# Exploring a nanobody interface on a pyrin domain

The target is the pyrin domain of mouse myeloid cell nuclear differentiation antigen-like protein.

Target sequence: MAEYKKIVLLKGLESMEDYQFRTVKSLLRKELKLTKKLQEDYDRIQLADWMEDKFPKYAGLDKLIKVCEHIKDLKDLAKKLKTEKAK

Starting nanobody, numbered sequentially along the chain: QWQLVESGGGLVQAGGSLRLSCTASGFSGSVHLMGWYRQTAGNEREWVAFINTRGSAAYADSVKGRFTISRDNAKNTVYLQMNSLKPEDTAVYYCATRDRGGGLEWSWGQGTPVTVSS

Backbone model:
């Protein structure tokens, strides 16, 4: 089972409002070197697949947690994601 | 208010195929996320696949390459084509939907049993 996909996608990216997702993508662009096309075109599923392909193990999840920690209304989500990672 | 009705389960030989379908009714628009979980006795429900309104799909590693999820947004219907079935795919398959926004809870159907005999 892809534990990474459950945490990043189901508990992370799909738990955000659309405006929060756009903010997260914008901040991740710098971290993940996303092209403008990828940022504009990728939905939550496509971003999760891309992150799983690009980063080994939990490295993509760590980057998502870091970004969420810096967004005021996503700090609680970052905490939940850390808890899910530790399981 | 919402009803999720699964169909297509049954008994099949290993290596065979089944196609599950599920229709969400009582919803006035397209359901954001539709998919499938499965459950064996004594275990928690296991994620299988889901698909969004754009047609982007995600799969559990255990079913990648064998199962294909699709949806008809106009009918709020999701399908799971299950090929190359194995005895370990035996489970009750549940249709699941999740709204976007504040809610994080899945809505579930009653389940459709799938048995794969060796």

All structures and binding effects here are computed predictions, not measurements.

## CDR2 and the surface around target I45

Q: What does F50→L + R54→N + S56→Y do to the starting nanobody?

A: The predicted effect is neutral, so the starting design stays. L50 keeps target L10 but loses L9 and I45, while N54 gives up a salt bridge to target D43 and a hydrogen bond to the D41 backbone. Y56 trades target D43 and I45 for packing and a hydrogen bond with Q46, which may offset those losses.

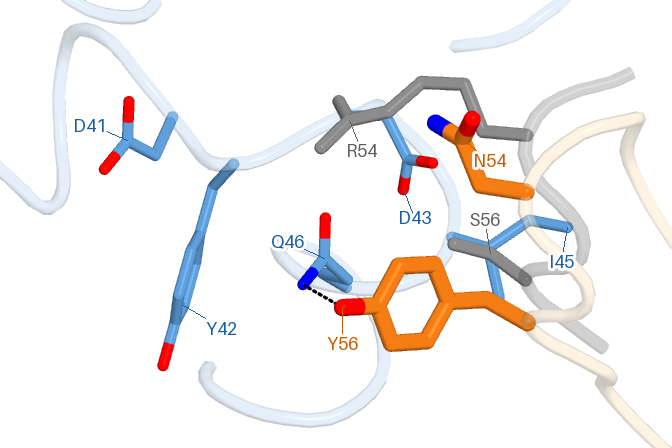
S56→Y and R54→N near target D41, D43, I45 and Q46, with old side chains gray, new ones orange and target residues blue. These views use one predicted model apiece and draw its polar contacts as dashes; the text counts only contacts that most of the models share.

## CDR1 and target E14

Q: How does the hydrophobic replacement H32→I fare?

A: Predicted binding hardly changes, and the mutant is set aside. Isoleucine cannot make histidine's hydrogen bond to target E14, but binder R100 gains a salt bridge to that glutamate, possibly compensating.

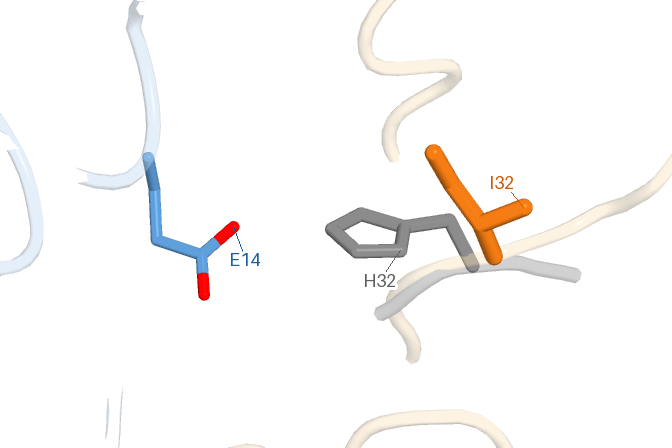
H32→I beside target E14.

Q: What about an acid at that position, H32→D?

A: The predicted effect is slightly positive, making this the best design so far. Swapping a hydrogen bond for a like charge near target E14 does not explain the gain. The benefit may be indirect: binder R98 shifts its hydrogen bond from the backbone of target L10 to that of E14, and binder R100 bonds there too.

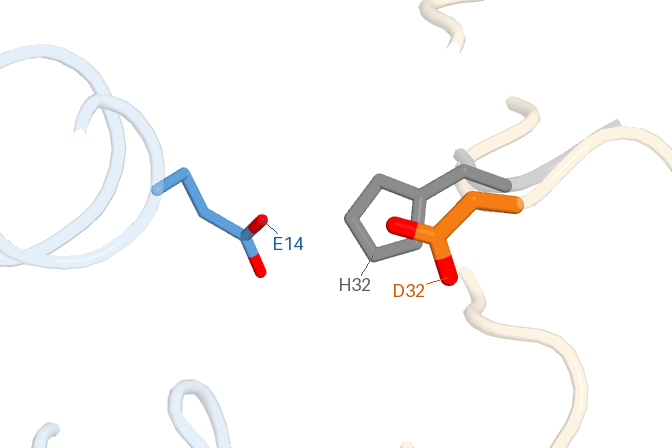
H32→D beside target E14.

## CDR3 and the surface around target S15

Q: With D32 in place, does G101→A matter?

A: Its predicted effect is neutral, and glycine stays. Neither residue makes a lasting contact with the target, so the extra methyl group probably has nothing to engage.

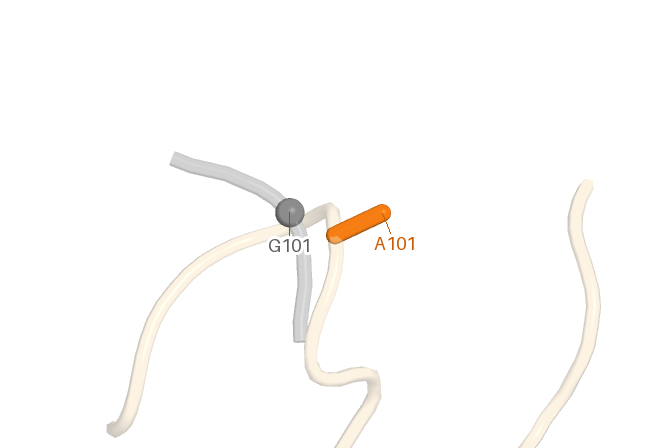
G101→A, with no target residue close enough to draw.

Q: What comes of V31→I + R98→K + L104→N?

A: A slightly positive predicted effect carries all three forward. Position 31 stays off the interface, and K98 keeps the hydrogen bond to target E14's backbone but loses the packing there. N104 only skims target E14 through E17, where leucine rested against S15. These contacts offer no clear reason for the improvement.

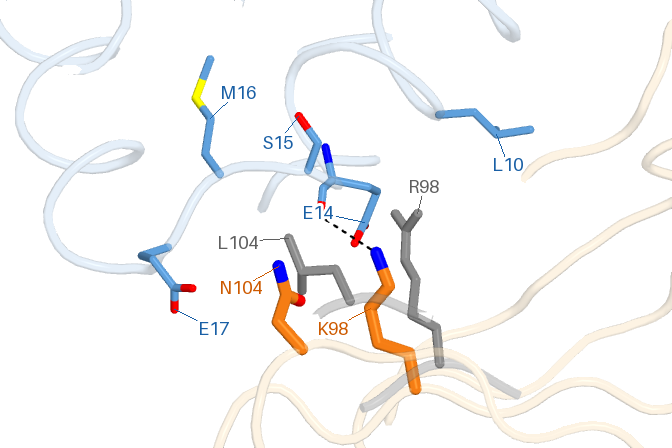
L104→N and R98→K near target L10 and E14 through E17.

## CDR2 and the hydrophobic patch

Q: How does the best design so far respond to F50→V + A57→N + K98→R?

A: The predicted effect is positive, and this mutant takes its place. F50 lay against target L9, L10, E14 and I45, whereas the smaller V50 packs only against L10. N57, like alanine, just grazes target I45 and D49. The restored R98 bonds to the backbone of target L10 instead of E14 and leans on S15. Valine may fit more comfortably, though this mutant alone cannot apportion the credit.

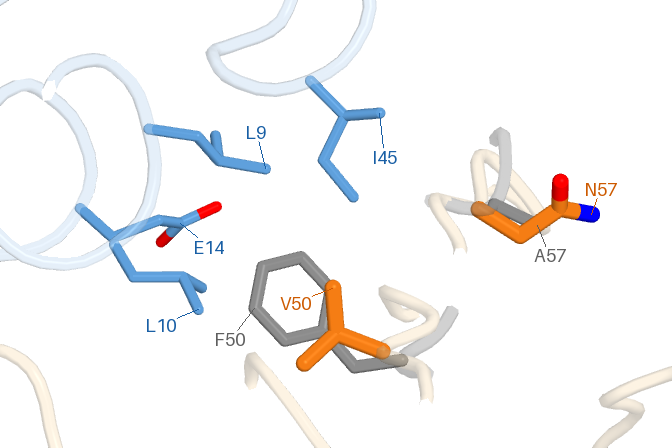
F50→V and A57→N near target L9, L10, E14 and I45.

Q: What does a larger side chain do in A58→I?

A: The predicted effect is negative, so alanine stays. I58 presses against target K5, L9 and I45, which alanine scarcely reaches, and binder Y59 and D61 gain polar contacts with target K5. However, D61 loses its packing against target A2, as does binder R98 against target S15. The bulk may nudge the nanobody out of a better fit.

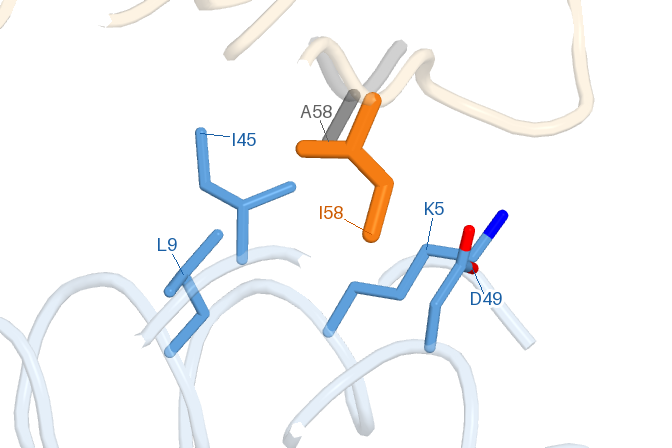
A58→I among target K5, L9, I45 and D49.

Q: And in the combination N57→A + A58→I + D99→S?

A: This mutant has a strongly negative predicted effect and is dropped. Position 57 remains peripheral, and position 99 has no stable target contact either way. I58 packs as it does alone, while binder D61 loses its packing against target M1 and A2. Isoleucine probably contributes, but the contacts do not explain the larger penalty.

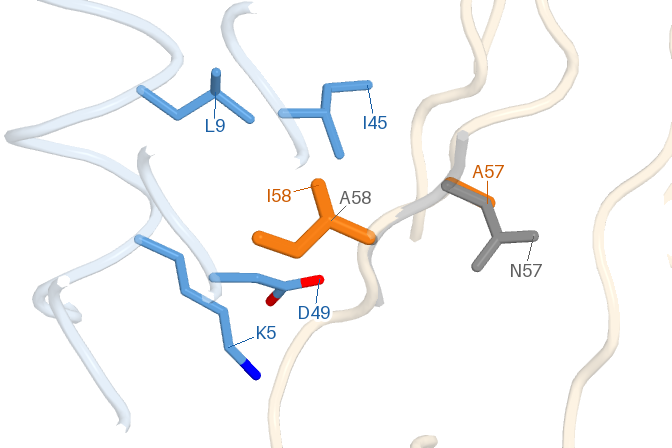
A58→I and N57→A near target K5, L9, I45 and D49.

## Across the binding loops

Q: What happens on returning to leucine with N104→L?

A: The predicted effect is neutral, leaving N104 in place. Leucine gives up a hydrogen bond to the backbone of target S15 but packs against both S15 and M16, apparently an even trade.

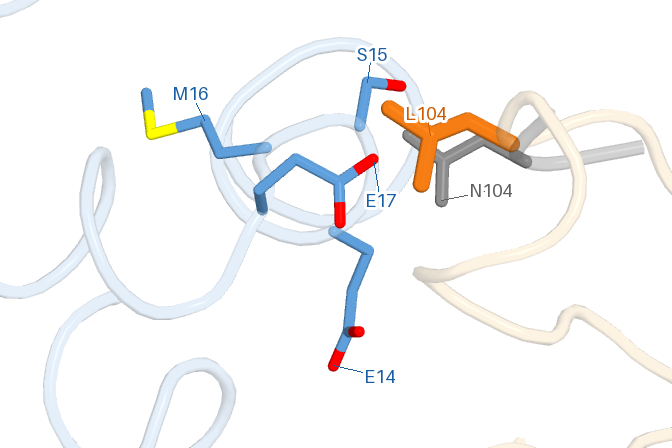
N104→L beside target E14, S15, M16 and E17.

Q: How do three aromatic replacements, V50→Y + S56→Y + R100→F, fare?

A: Their predicted effect is strongly negative, and none is kept. No reliable binding arrangement emerges, so the new contacts are unknown. Beforehand, V50 meets target L10, S56 bonds to target D43, and R100 forms salt bridges with target E14 and D18. Added bulk and lost charge are both plausible causes.

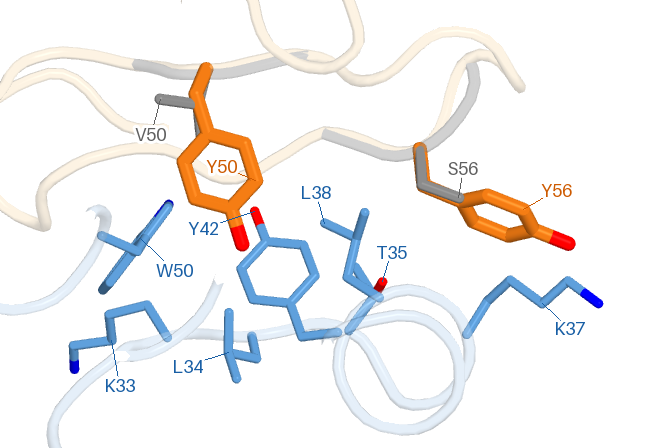
V50→Y and S56→Y, with the old binder laid onto the new pose, near target K33, L34, T35, K37, L38, Y42 and W50.

Q: What follows from D32→H + V50→F + A58→I?

A: The predicted effect is strongly negative, so the best design so far stands. H32 regains its hydrogen bond to target E14, F50 packs only against target L10, and I58 again meets target K5, L9 and I45. Binder R54 loses its salt bridge to target D43. Two enlarged side chains over one patch may displace neighboring contacts.

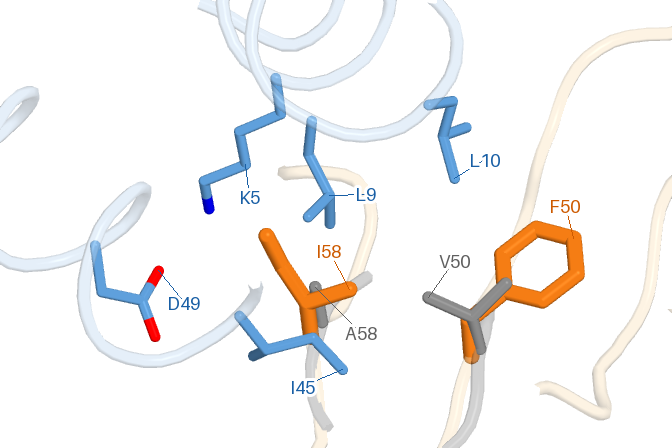
A58→I and V50→F near target K5, L9, L10 and I45.

Q: Where does N57→T + A58→I + R100→Y lead?

A: To a strongly negative predicted effect, and the mutant is discarded. Its placement is too uncertain to read contacts from. I58 is unfavorable alone, and tyrosine cannot reproduce R100's salt bridges to target E14 and D18, so both may contribute.

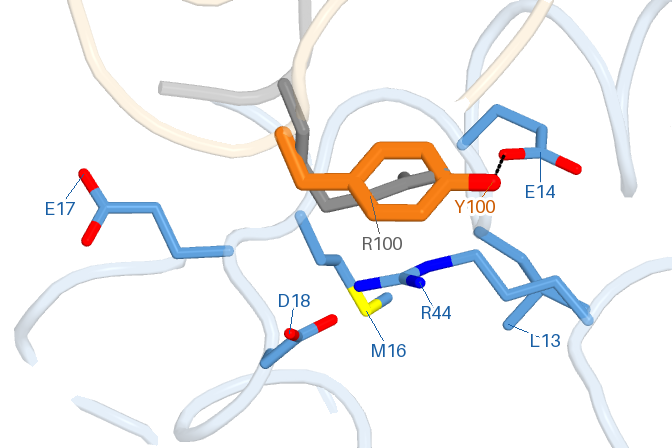
R100→Y near target E14, M16, D18 and R44.

Q: What is the result of V50→F + R98→L + N104→F?

A: The predicted effect is strongly negative, and nothing carries forward. L98 packs against target E14 and F104 against target S15 through E17, but the old hydrogen bonds to the target backbone at L10 and S15 are gone. F50 still meets target L10, while binder W47 loses its packing against target K5 and L10. The new nonpolar contacts seem a poor substitute, though F50 could account for much of the decline.

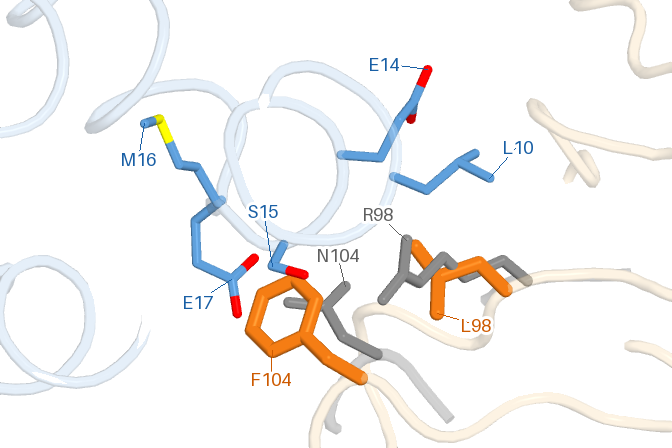
N104→F and R98→L near target L10 and E14 through E17.

## CDR2 and its neighbors, from target D49 to D43

Q: Does adding a positive charge with N57→R change anything?

A: The predicted effect is neutral, and N57 stays. Arginine might seem suited to target D49, but like asparagine it only brushes that residue and I45, forming no salt bridge.

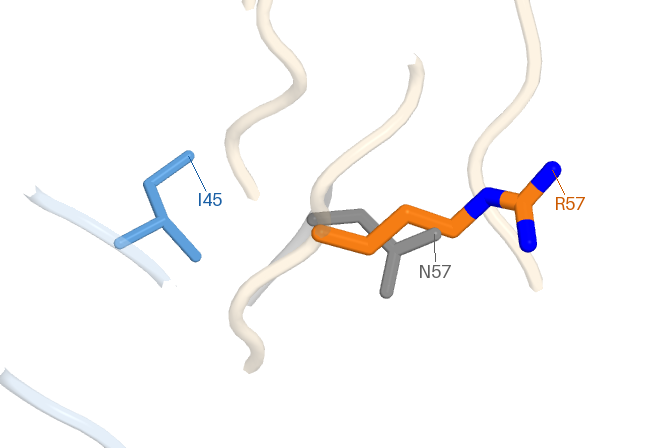
N57→R beside target I45.

Q: How does S56→I + N57→K + R100→H compare?

A: Its predicted effect is negative, so it is not adopted. I56 packs against target I45 and Q46 but lacks the hydroxyl that bonded to D43, and K57 stays at the margin. H100 hydrogen-bonds to target E14 and R44 without the salt bridges to E14 and D18. Poorer pairing with the target's acids is a likely explanation.

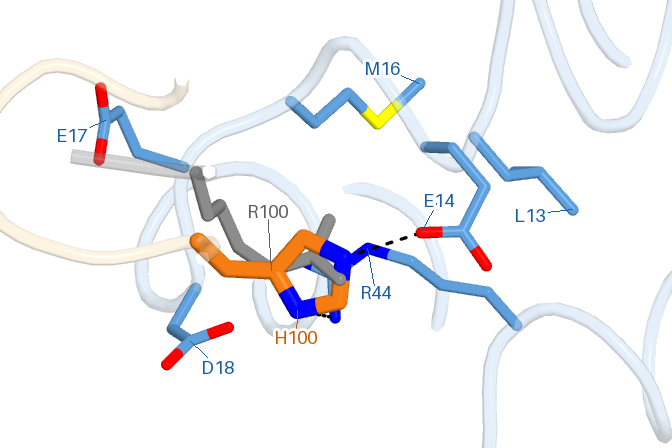
R100→H near target E14, M16, D18 and R44.

Q: What about V50→M + S56→N + N104→S?

A: The predicted effect is negative, leaving the best design so far unchanged. M50 extends from target L10 to L9 and I45, and N56 preserves the hydrogen bond to target D43. The shorter S104 loses hold of target S15. That loss or the added bulk at binder position 50 may outweigh the broader packing.

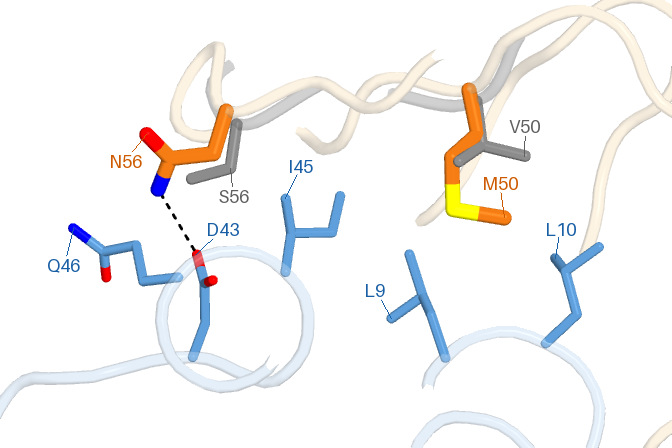
S56→N and V50→M near target L9, L10, D43, I45 and Q46.

Q: What does V50→F do by itself?

A: It has a strongly negative predicted effect, so valine stays. Both side chains pack against target L10, but with the ring present, binder L33 loses its packing against target E14, and binder N52 against target I45. Phenylalanine appears to disturb the wider fit, which supports a role for valine in the earlier gain.

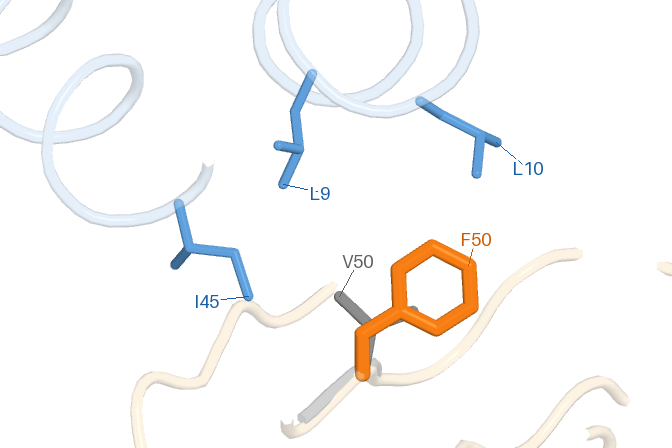
V50→F beside target L9, L10 and I45.

Q: What happens when R54→E reverses a charge?

A: The predicted effect is negative, and arginine is retained. R54 forms a salt bridge with target D43 and a hydrogen bond to the D41 backbone. E54 makes neither and hardly meets target D43, as expected for two acids.

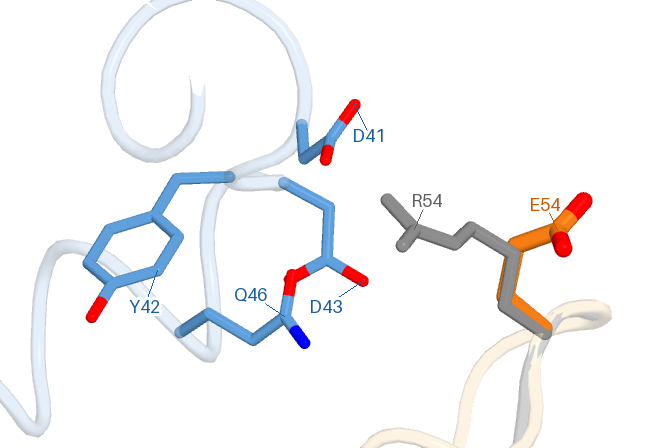
R54→E near target D41, Y42, D43 and Q46.

## The whole interface

The best design overall carries V31→I + H32→D + F50→V + A57→N + L104→N, with position 98 back at its original arginine. Relative to the start, the predicted effect is strongly positive, with moderate confidence in the modelled interface.

Final sequence: QWQLVESGGGLVQAGGSLRLSCTASGFSGSIDLMGWYRQTAGNEREWVAVINTRGSNAYADSVKGRFTISRDNAKNTVYLQMNSLKPEDTAVYYCATRDRGGGNEWSWGQGTPVTVSS

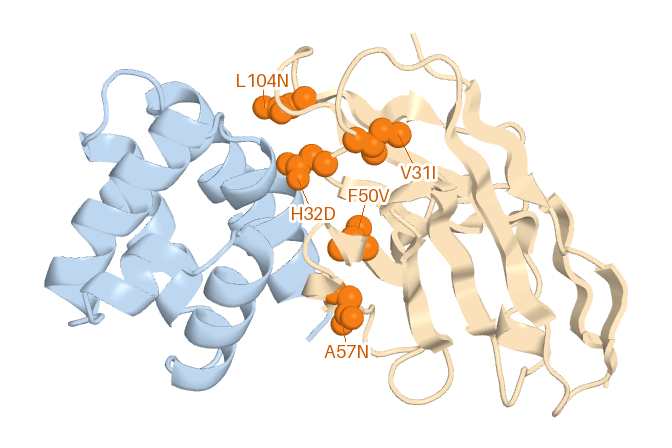
The final complex, with the target pale blue, the binder pale orange and side chains that differ from the start as orange spheres.

The predictions favor compact residues over the target's hydrophobic patch at L9, L10 and I45: valine at binder position 50 and alanine at 58, alongside framework W47, which packs against target A2, K5, K6 and L10.

Around that center, they favor positive charges and hydrogen-bond donors. Binder N52, R54 and S56 converge on target D43, and binder R100 pairs with target E14 and D18, although its replacements appear only in combinations. Binder R98 and N104 bond to the target backbone at L10 and S15. There is some latitude at the edges, where binder R57, A101 and L104 are each tolerated.

The replacements to avoid in this design are phenylalanine at 50, isoleucine at 58, glutamate at 54 and, less certainly, anything that removes the charge at 100. Extra local packing is not enough to improve predicted binding, so a larger side chain is best judged by what happens across the whole interface.